Q: What is the target, and what sort of site does it offer?

A: It is MJ1618, an uncharacterized protein from Methanocaldococcus jannaschii. The site consists mostly of loops, with small contributions from strands and a helix.

Q: Here is the target sequence: MITMKIIKTEYDKIKPYITKDGSIIRELLHPNIYKGVKQSLAEAIVPVGSKTLLHKHYTSEEIYYILEGRGLMTLDNEKFEVKKGDTIYIPPKTPHKIENIGNVPLKILCCSYPPYSHEDTEILE

The starting binder is an antibody Fv: VH: QITLKESGPTLVKPTQTLTLTCTFSGFPLSSDGPGASWIRQPPGKALEWLASIFSPGYKVYNPSLKSRLTVTKDTSKNQVVLTMTNMDPVDTATYYCARVKKLTFDYWGQGTLVTVSS VL: DIQMTQSPSSLSTSVGDRVTITCRASQDIKKDLAWYQQKPGKAPKLLIYDASKLRSGVASRFSGSGSGTDFTFTISSLQPEDVATYFCQQTYTLLFTFGQGTKLEIK

This is the structural model for those sequences.
């Protein structure tokens, strides 16, 4: 009998970090900590009045799921509003950023395949 | 100064497994750094990409050869390893490793000629 | 999957001449194309990336242009040390493919 190895993370035990643009990131699941996983999942919080830097990933696709708040998404040459419950697919090599246009913190679940990597990411502004 | 060097056997018999090692110097391999690739060139012929390994361990293989290829990275040894099973005389080529940055091959090893014959 | 076709397959010309080599992709690859120089017995050397951007330390006589499916590599004034085979590479997908090469010689 083969016993499956259980990988579970607990939100309250994950140390957040703050990016240069002021976003608060929790890496909920990443292969750098849990070897063998093939995706990464992070929570990003964009404070009121803040926005992320425009960037792209050379290999990774991303899915954003909006947990709370309202945002203005830039995806390549398109801009559109997003709200709680919305899902956005971000293809590889596609410039993107998101601005908090609401009055509460904008909370986003970010899923990446292959897993997020700084080397795979180019800041464009 | 960044250099890459391929090492491994230069003569392999048909059906044997080839293992090649690429050693990086002047640049530490890391889990969050530039990728590495293996490319081969049969004598007098075009380059053929074989496999790449990107951060943090994402692997991509040439689909026509995928069942025969394995690429791994050992950051503690600053090495990337290619394994290719079931070698055949048509696989005779110079095998290069290269660093991949922004999807281009900006540094190459000198290459190693691997001859497959009985 | 993405086929890269170079033309001509070989070229013989004189020192000082302008050299033009073309590369055609089987589908739109935007500007995601690199050019490499390979001298006899040596590994390839990256010259141009993003179709037209010259790598640092590469002589200004080398240039590239194009987008979509049709790309051009130019040596404005051929030098003796430019004898080599030149390859294009699409960087649009992670399934990298190369052109078959253009062998450049001096008459």
């Amino acid at each position: 009998m083969i016993t499956m190895k259980i990988i579970k993370t607990e939100y309250d035990k994950i140390k957040p970090y703050i990016t240069k643009d002021g976003s608060i990131i929790r890496e909920l699941l990443h292969p750098n900590i849990y070897k063998g996983v093939k995706q990464s999942l992070a929570e990003a919080i964009v404070p009121v009045g803040s926005k992320t830097l425009l960037h792209k990933h050379y290999t990774s696709e991303e899915i954003y799921y909006i947990l709370e708040g309202r945002g203005l998404m830039t995806l390549d040459n398109e801009k559109f509003e997003v709200k709680k419950g919305d899902t956005i697919y971000i293809p590889p090599k596609t410039p993107h950023k998101i601005e908090n246009i609401g009055n509460v913190p904008l909370k986003i679940l970010c899923c990446s395949y292959p897993p997020y990597s700084h080397e795979d990411t180019e800041i464009l502004e | 100064q960044i250099t890459l060097k391929e090492s491994g056997p230069t003569l392999v018999k048909p059906t044997q497994t080839l293992t090649l090692t690429c050693t990086f110097s002047g640049f530490p391999l890391s889990s969050d750094g530039p990728g590495a690739s293996w490319i081969r060139q049969p004598p007098g012929k075009a380059l053929e990409w074989l496999a790449s390994i990107f951060s943090p361990g994402y692997k991509v293989y040439n689909p026509s050869l995928k069942s025969r290829l394995t690429v791994t990275k050992d950051t503690s040894k600053n090495q990337v390893v290619l394994t290719m099973t079931n070698m055949d005389p048509v696989d005779t080529a110079t095998y290069y490793c290269a660093r991949v940055k922004k999807l281009t091959f900006d540094y190459w090893g000198q290459g190693t000629l691997v001859t497959v014959s009985s | 999957d993405i086929q890269m076709t170079q033309s001509p397959s070989s070229l013989s010309t004189s020192v000082g001449d302008r050299v033009t080599i073309t590369c055609r992709a089987s589908q739109d690859i935007k500007k995601d194309l690199a050019w490499y120089q390979q001298k006899p017995g040596k590994a390839p050397k990256l010259l141009i990336y993003d179709a037209s951007k010259l790598r640092s330390g590469v002589a200004s006589r080398f240039s590239g242009s194009g987008s979509g499916t049709d790309f051009t590599f130019t040596i404005s004034s051929l030098q003796p040390e430019d004898v080599a085979t030149y390859f294009c590479q699409q960087t649009y997908t992670l399934l990298f493919t190369f052109g078959q090469g253009t062998k450049l010689e001096i008459k």

How should I read the comparisons?

A: All structures and outcomes here are computed predictions, with no experimental check behind them. HC and LC mark the binder's heavy and light chains, numbered sequentially rather than by an antibody scheme. Each variant is built on and compared with the template, meaning the best design so far.

Q: Could you check whether HC P56F + LC Y92W + LC L94P gives the target a stronger partner than the starting design?

A: Yes, a far stronger one is predicted, and it becomes the template. The starting design cannot be placed reliably on the target. Now HC Phe56, in CDR-H2, rests against target His30, Pro31, Asn32 and Ser117. In CDR-L3, LC Trp92 makes a backbone hydrogen bond to target Lys93, and LC Pro94 lies against target Thr59. An aromatic ring plausibly covers those loops better than proline, while the new proline may stiffen CDR-L3. The changes arrive together, so none can take sole credit.

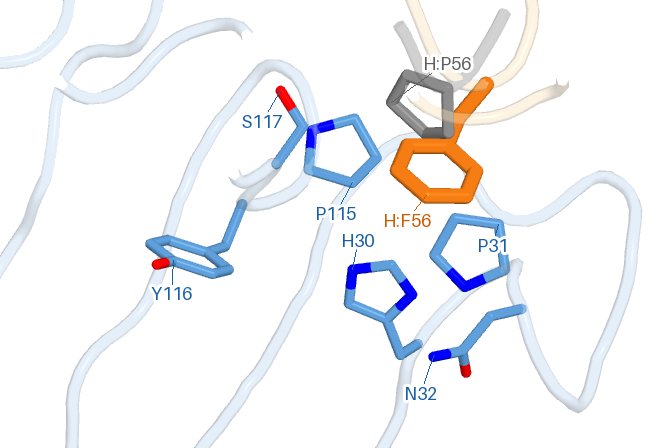
HC P56F, with the old side chain gray, the new one orange, and target His30, Pro31, Asn32, Pro115, Tyr116 and Ser117 blue. Dashes in these pictures mark polar contacts in a single prediction; the discussion ignores those that don't recur across predictions.

Q: Should I worry about what HC Y58F does to binding?

A: Yes, binding is predicted to worsen, so the template stays. HC Tyr58, in CDR-H2, sits against target Tyr113 and Pro114. Phenylalanine keeps the Pro114 contact but trades Tyr113 for target Thr59. Only a hydroxyl is removed, which suggests that it helps position the ring in this setting.

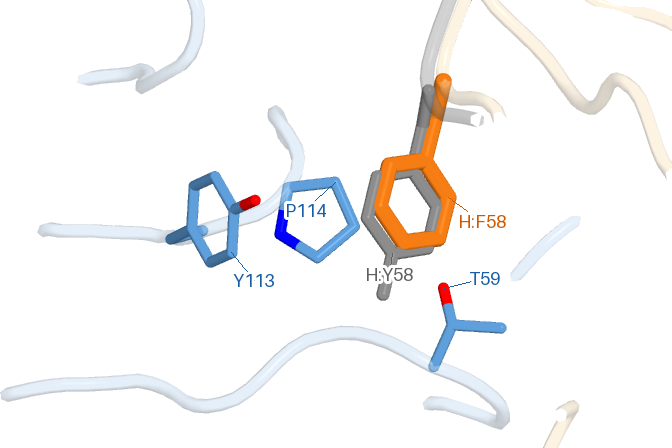
HC Y58F beside target Thr59, Tyr113 and Pro114.

Q: Is binding lower or higher after HC D32Q + HC Y58V?

A: Far lower in the prediction, and neither change is kept. In the template, HC Asp32 of CDR-H1 touches target Ser117 and His118 and hydrogen-bonds to the backbone of His118 and Glu119, while HC Tyr58 meets target Tyr113 and Pro114. The variant has no dependable placement. Glutamine removes a charge and valine lacks the ring's reach, so either or both could be responsible.

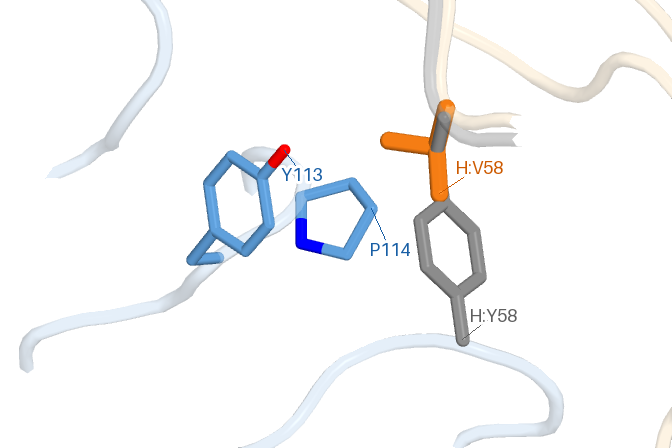
HC Y58V near target Tyr113 and Pro114, with the old binder laid onto the new pose.

Q: Does LC K30R give the target a stronger partner than the template?

A: Yes, the predicted partner is stronger, and it becomes the template. This CDR-L1 position forms a salt bridge with target Asp76 both before and after. Arginine's flat, charged end may pair with the carboxylate more favorably, though the contact alone does not explain the gain.

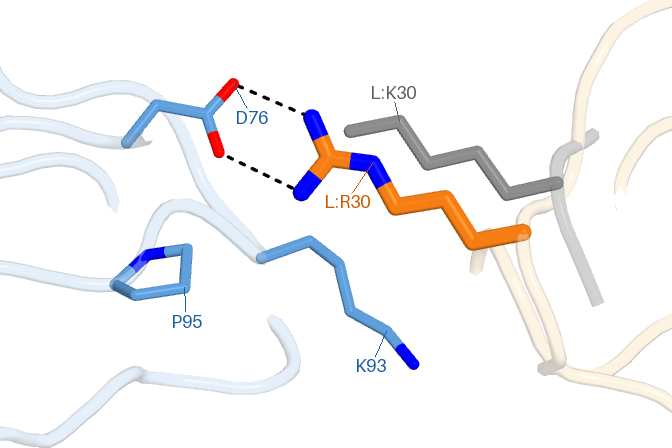
LC K30R with target Asp76, Lys93 and Pro95.

Q: Is HC G33S + HC K101R any cause for concern?

A: No, it seems to leave predicted binding alone, and the template is unchanged. HC position 33, in CDR-H1, only grazes target Glu119 as either residue. In CDR-H3, HC Arg101 turns lysine's faint contact with that glutamate into a salt bridge. HC Asp32 also gains hydrogen bonds to target Ser117 and the His118 backbone. However, LC Trp92 and LC Pro94 lose their packing against target Lys93 and Thr59, so the gains and losses may cancel.

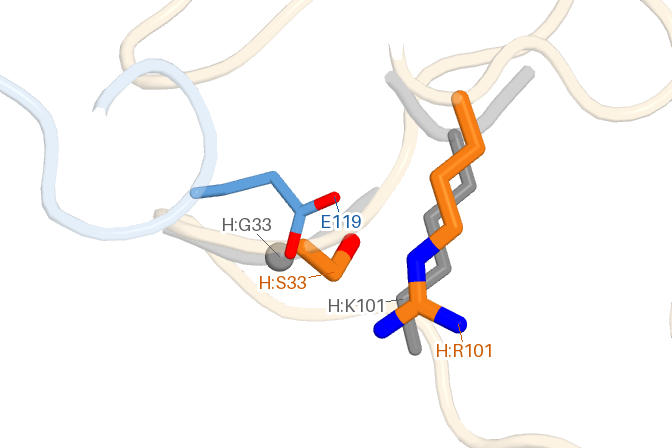
HC G33S + HC K101R beside target Glu119.

Q: Does binding go down or up with HC S55Q + HC F56L?

A: It is predicted to go far down, so the pair is dropped. In CDR-H2, HC Ser55 only brushes target Ser117 and Glu119, whereas glutamine hydrogen-bonds to target Thr59 and touches Asp120. HC Leu56 meets target Pro115 in place of the ring's patch of His30, Pro31, Asn32 and Ser117. Elsewhere, HC Phe54 reaches target Thr59 and HC Lys102 pairs with target Glu122, while LC Trp92 and LC Pro94 lose their packing. The new contacts apparently cannot replace the old, though the effects of the two changes cannot be separated.

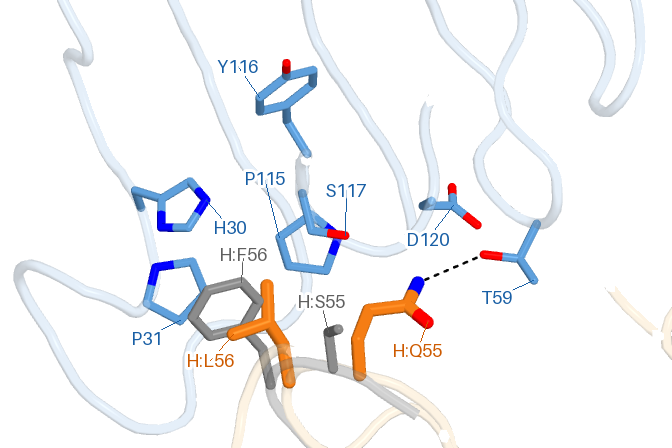
HC S55Q + HC F56L among target His30, Pro31, Thr59, Pro115, Tyr116, Ser117 and Asp120.

Q: Would LC D32E make a stronger partner for the target?

A: No, a far weaker one is predicted, and aspartate stays. LC Asp32, in CDR-L1, forms a salt bridge with target Lys93. With glutamate, the binder's position on the target becomes uncertain. The charge is the same and the side chain just one carbon longer, so this pairing probably depends on precise reach.

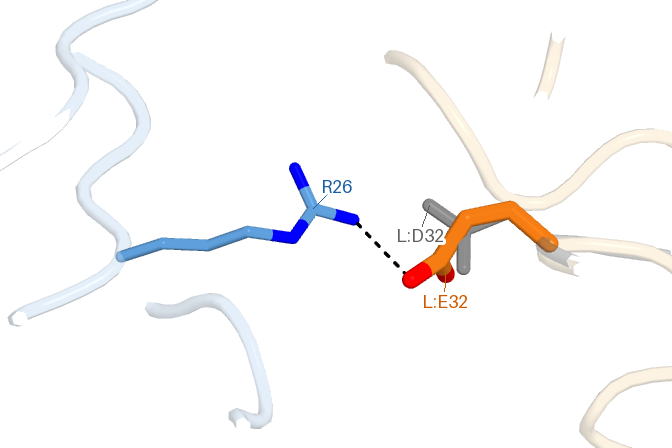
LC D32E with target Arg26, the old binder superimposed on the new pose.

Q: Need I worry about binding with HC D32R?

A: Yes, it is expected to weaken, and the change is set aside. In the current template, HC Asp32 makes only glancing contact with target Glu119. Arginine instead hydrogen-bonds to target Asn32, while HC Ser55 gains a hydrogen bond to target Ser117 and HC Lys102 a salt bridge with target Glu122. These added contacts leave the decline unexplained.

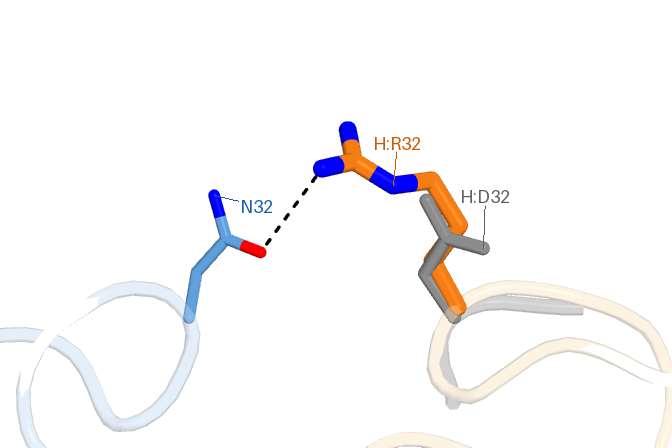
HC D32R beside target Asn32.

Q: After HC Y58L + LC T91E, is binding lower or higher?

A: Computed binding is far lower, so the template holds. HC Tyr58 lies across target Thr59, Tyr113 and Pro114, and LC Thr91, in CDR-L3, makes a backbone hydrogen bond to target Lys93. The variant yields no trustworthy arrangement. Leucine may fit poorly where a flat ring sits, and glutamate may put unwelcome charge near LC Asp32, but neither is tested alone.

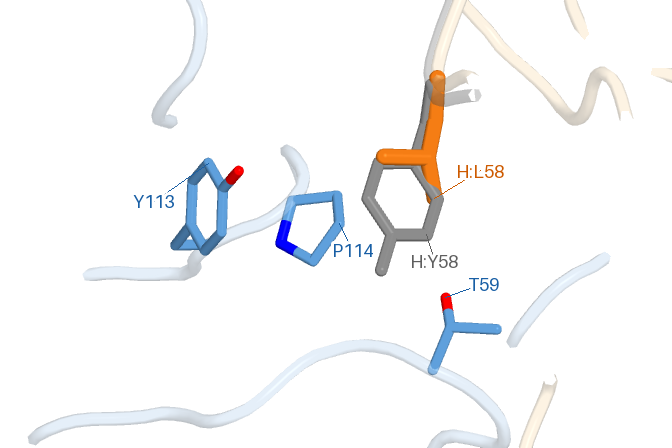
HC Y58L with target Thr59, Tyr113 and Pro114.

Q: Could you check whether HC G57D + LC K31S yields a stronger partner?

A: Yes, a slightly stronger one in the prediction, and both changes enter the template. Neither HC position 57 in CDR-H2 nor LC position 31 in CDR-L1 touches the target consistently, before or after, so contacts offer no explanation. An indirect effect of loop shape or overall charge is possible.

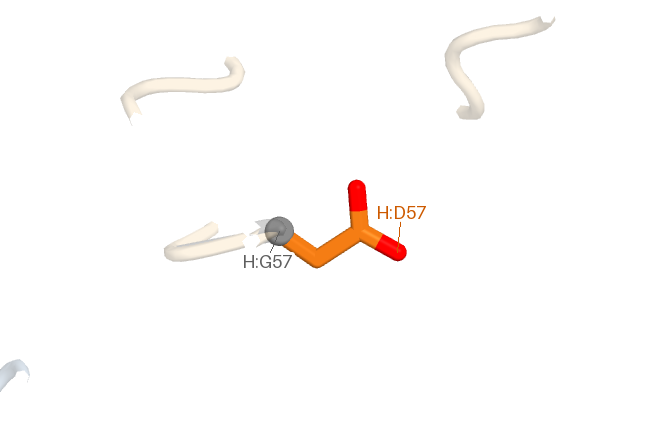
HC G57D, with no target residue close enough to be drawn.

Q: Should HC Y58F + HC K101D concern me?

A: Yes, binding is predicted to worsen greatly, and neither is carried forward. HC Phe58 keeps tyrosine's contacts with target Thr59 and Pro114 but loses Tyr113. HC Asp101 puts a negative charge close to target Glu119, which lysine only skims. LC Trp92 gains a backbone hydrogen bond to target Lys93, but charge repulsion plausibly adds to the cost of the altered ring contact.

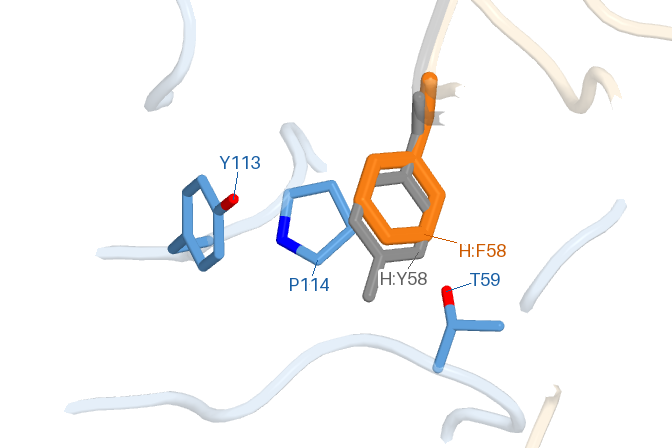
HC Y58F near target Thr59, Tyr113 and Pro114.

Q: Is binding lower or higher with HC G33S + HC S55P + HC Y58F?

A: Neither; it is predicted to be essentially the same, and the template stays. HC Ser33 grazes target Glu119 as glycine does. HC Pro55 settles against target Ser117 and Glu119, which serine scarcely reaches, and HC Phe58 here retains target Thr59, Tyr113 and Pro114. HC Asp32 gains hydrogen bonds to target Ser117 and the His118 backbone, while LC Trp92 and LC Pro94 lose their packing. The accompanying changes may compensate for phenylalanine, so the hydroxyl's value seems to depend on context.

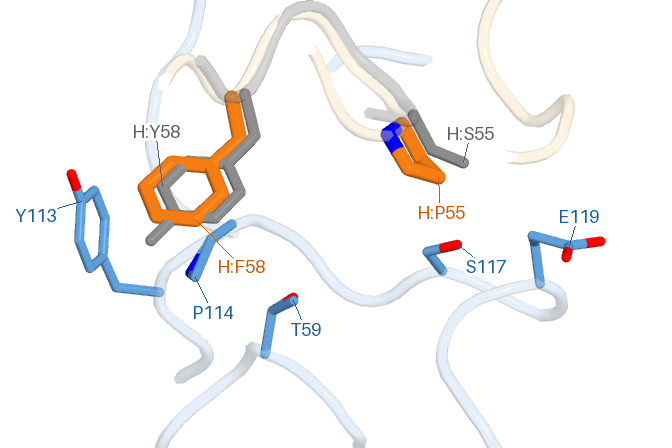
HC S55P + HC Y58F with target Thr59, Tyr113, Pro114, Ser117 and Glu119.

Q: Does the target get a stronger partner from HC L103A?

A: No, a much weaker one is predicted, so leucine is retained. HC Leu103, in CDR-H3, presses against the target's own Tyr58, whereas alanine makes no lasting target contact. LC Trp92 gains a backbone hydrogen bond to target Lys93, but that apparently cannot replace a nonpolar side chain long enough to cover the ring.

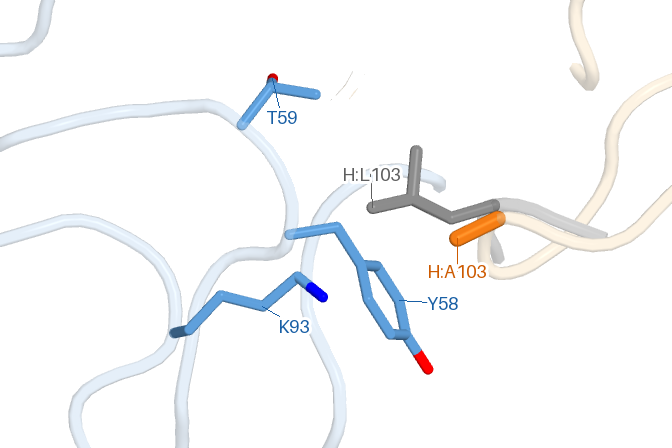
HC L103A beside target Tyr58, Thr59 and Lys93.

Q: Is there reason to worry about HC F56Y + HC D106Y + LC L95S?

A: Probably; predicted binding looks worse, though with some doubt, and the template stands. HC Tyr56 keeps phenylalanine's contacts and adds a hydrogen bond to target Asn32. HC position 106 in CDR-H3 and LC position 95 in CDR-L3 have no persistent target contact in either form. HC Lys102 gains a salt bridge with target Glu122, and LC Trp92 a backbone hydrogen bond to target Lys93. Nothing in these contacts accounts for a decline.

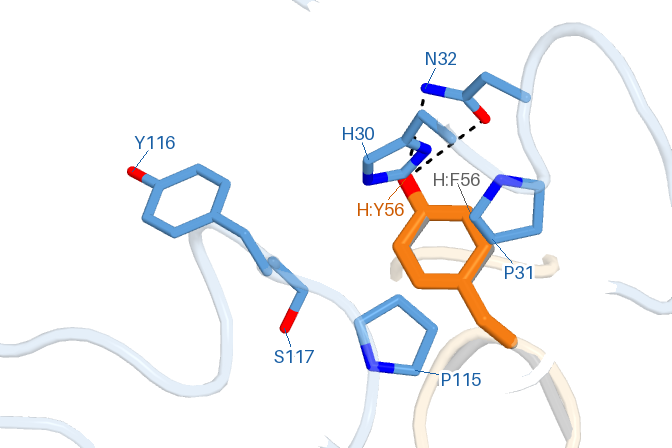
HC F56Y among target His30, Pro31, Asn32, Pro115, Tyr116 and Ser117.

Q: Which design comes out best overall?

A: The one carrying HC P56F + HC G57D + LC K30R + LC K31S + LC Y92W + LC L94P. It is predicted to bind far better than the start, and its interface is modelled with confidence. Its sequence is: VH: QITLKESGPTLVKPTQTLTLTCTFSGFPLSSDGPGASWIRQPPGKALEWLASIFSFDYKVYNPSLKSRLTVTKDTSKNQVVLTMTNMDPVDTATYYCARVKKLTFDYWGQGTLVTVSS VL: DIQMTQSPSSLSTSVGDRVTITCRASQDIRSDLAWYQQKPGKAPKLLIYDASKLRSGVASRFSGSGSGTDFTFTISSLQPEDVATYFCQQTWTPLFTFGQGTKLEIK

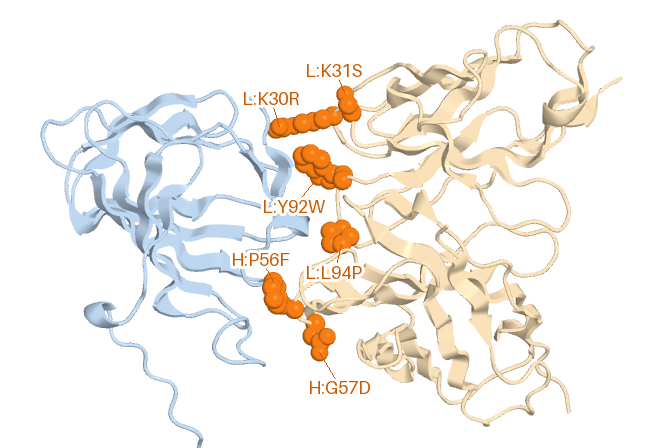
The whole final complex, with the target pale blue, the binder pale orange, and side chains that differ from the start as orange spheres.

Q: What does this target want from a binder?

A: The predictions favor aromatic and nonpolar cover from the heavy chain: phenylalanine at HC 56 against target His30, Pro31, Asn32 and Ser117, tyrosine at HC 58 across target Thr59, Tyr113 and Pro114, and leucine at HC 103, alongside HC Lys102, against target Tyr58. From the light chain they favor arginine at LC 30 for target Asp76 and the short aspartate at LC 32 for target Lys93. The LC Thr91 backbone and LC Trp92 also hold that lysine, while LC Pro94 meets target Thr59 and HC Pro34 meets target Glu119, though none of these is tested alone.

They argue against shrinking HC Leu103, lengthening LC Asp32 or putting arginine at HC 32. Combined changes also caution against replacing the rings at HC 56 and 58 with aliphatic side chains, or placing an acid at HC 101 near target Glu119. Extra hydrogen bonds and salt bridges do not reliably raise predicted binding, especially when existing packing is lost.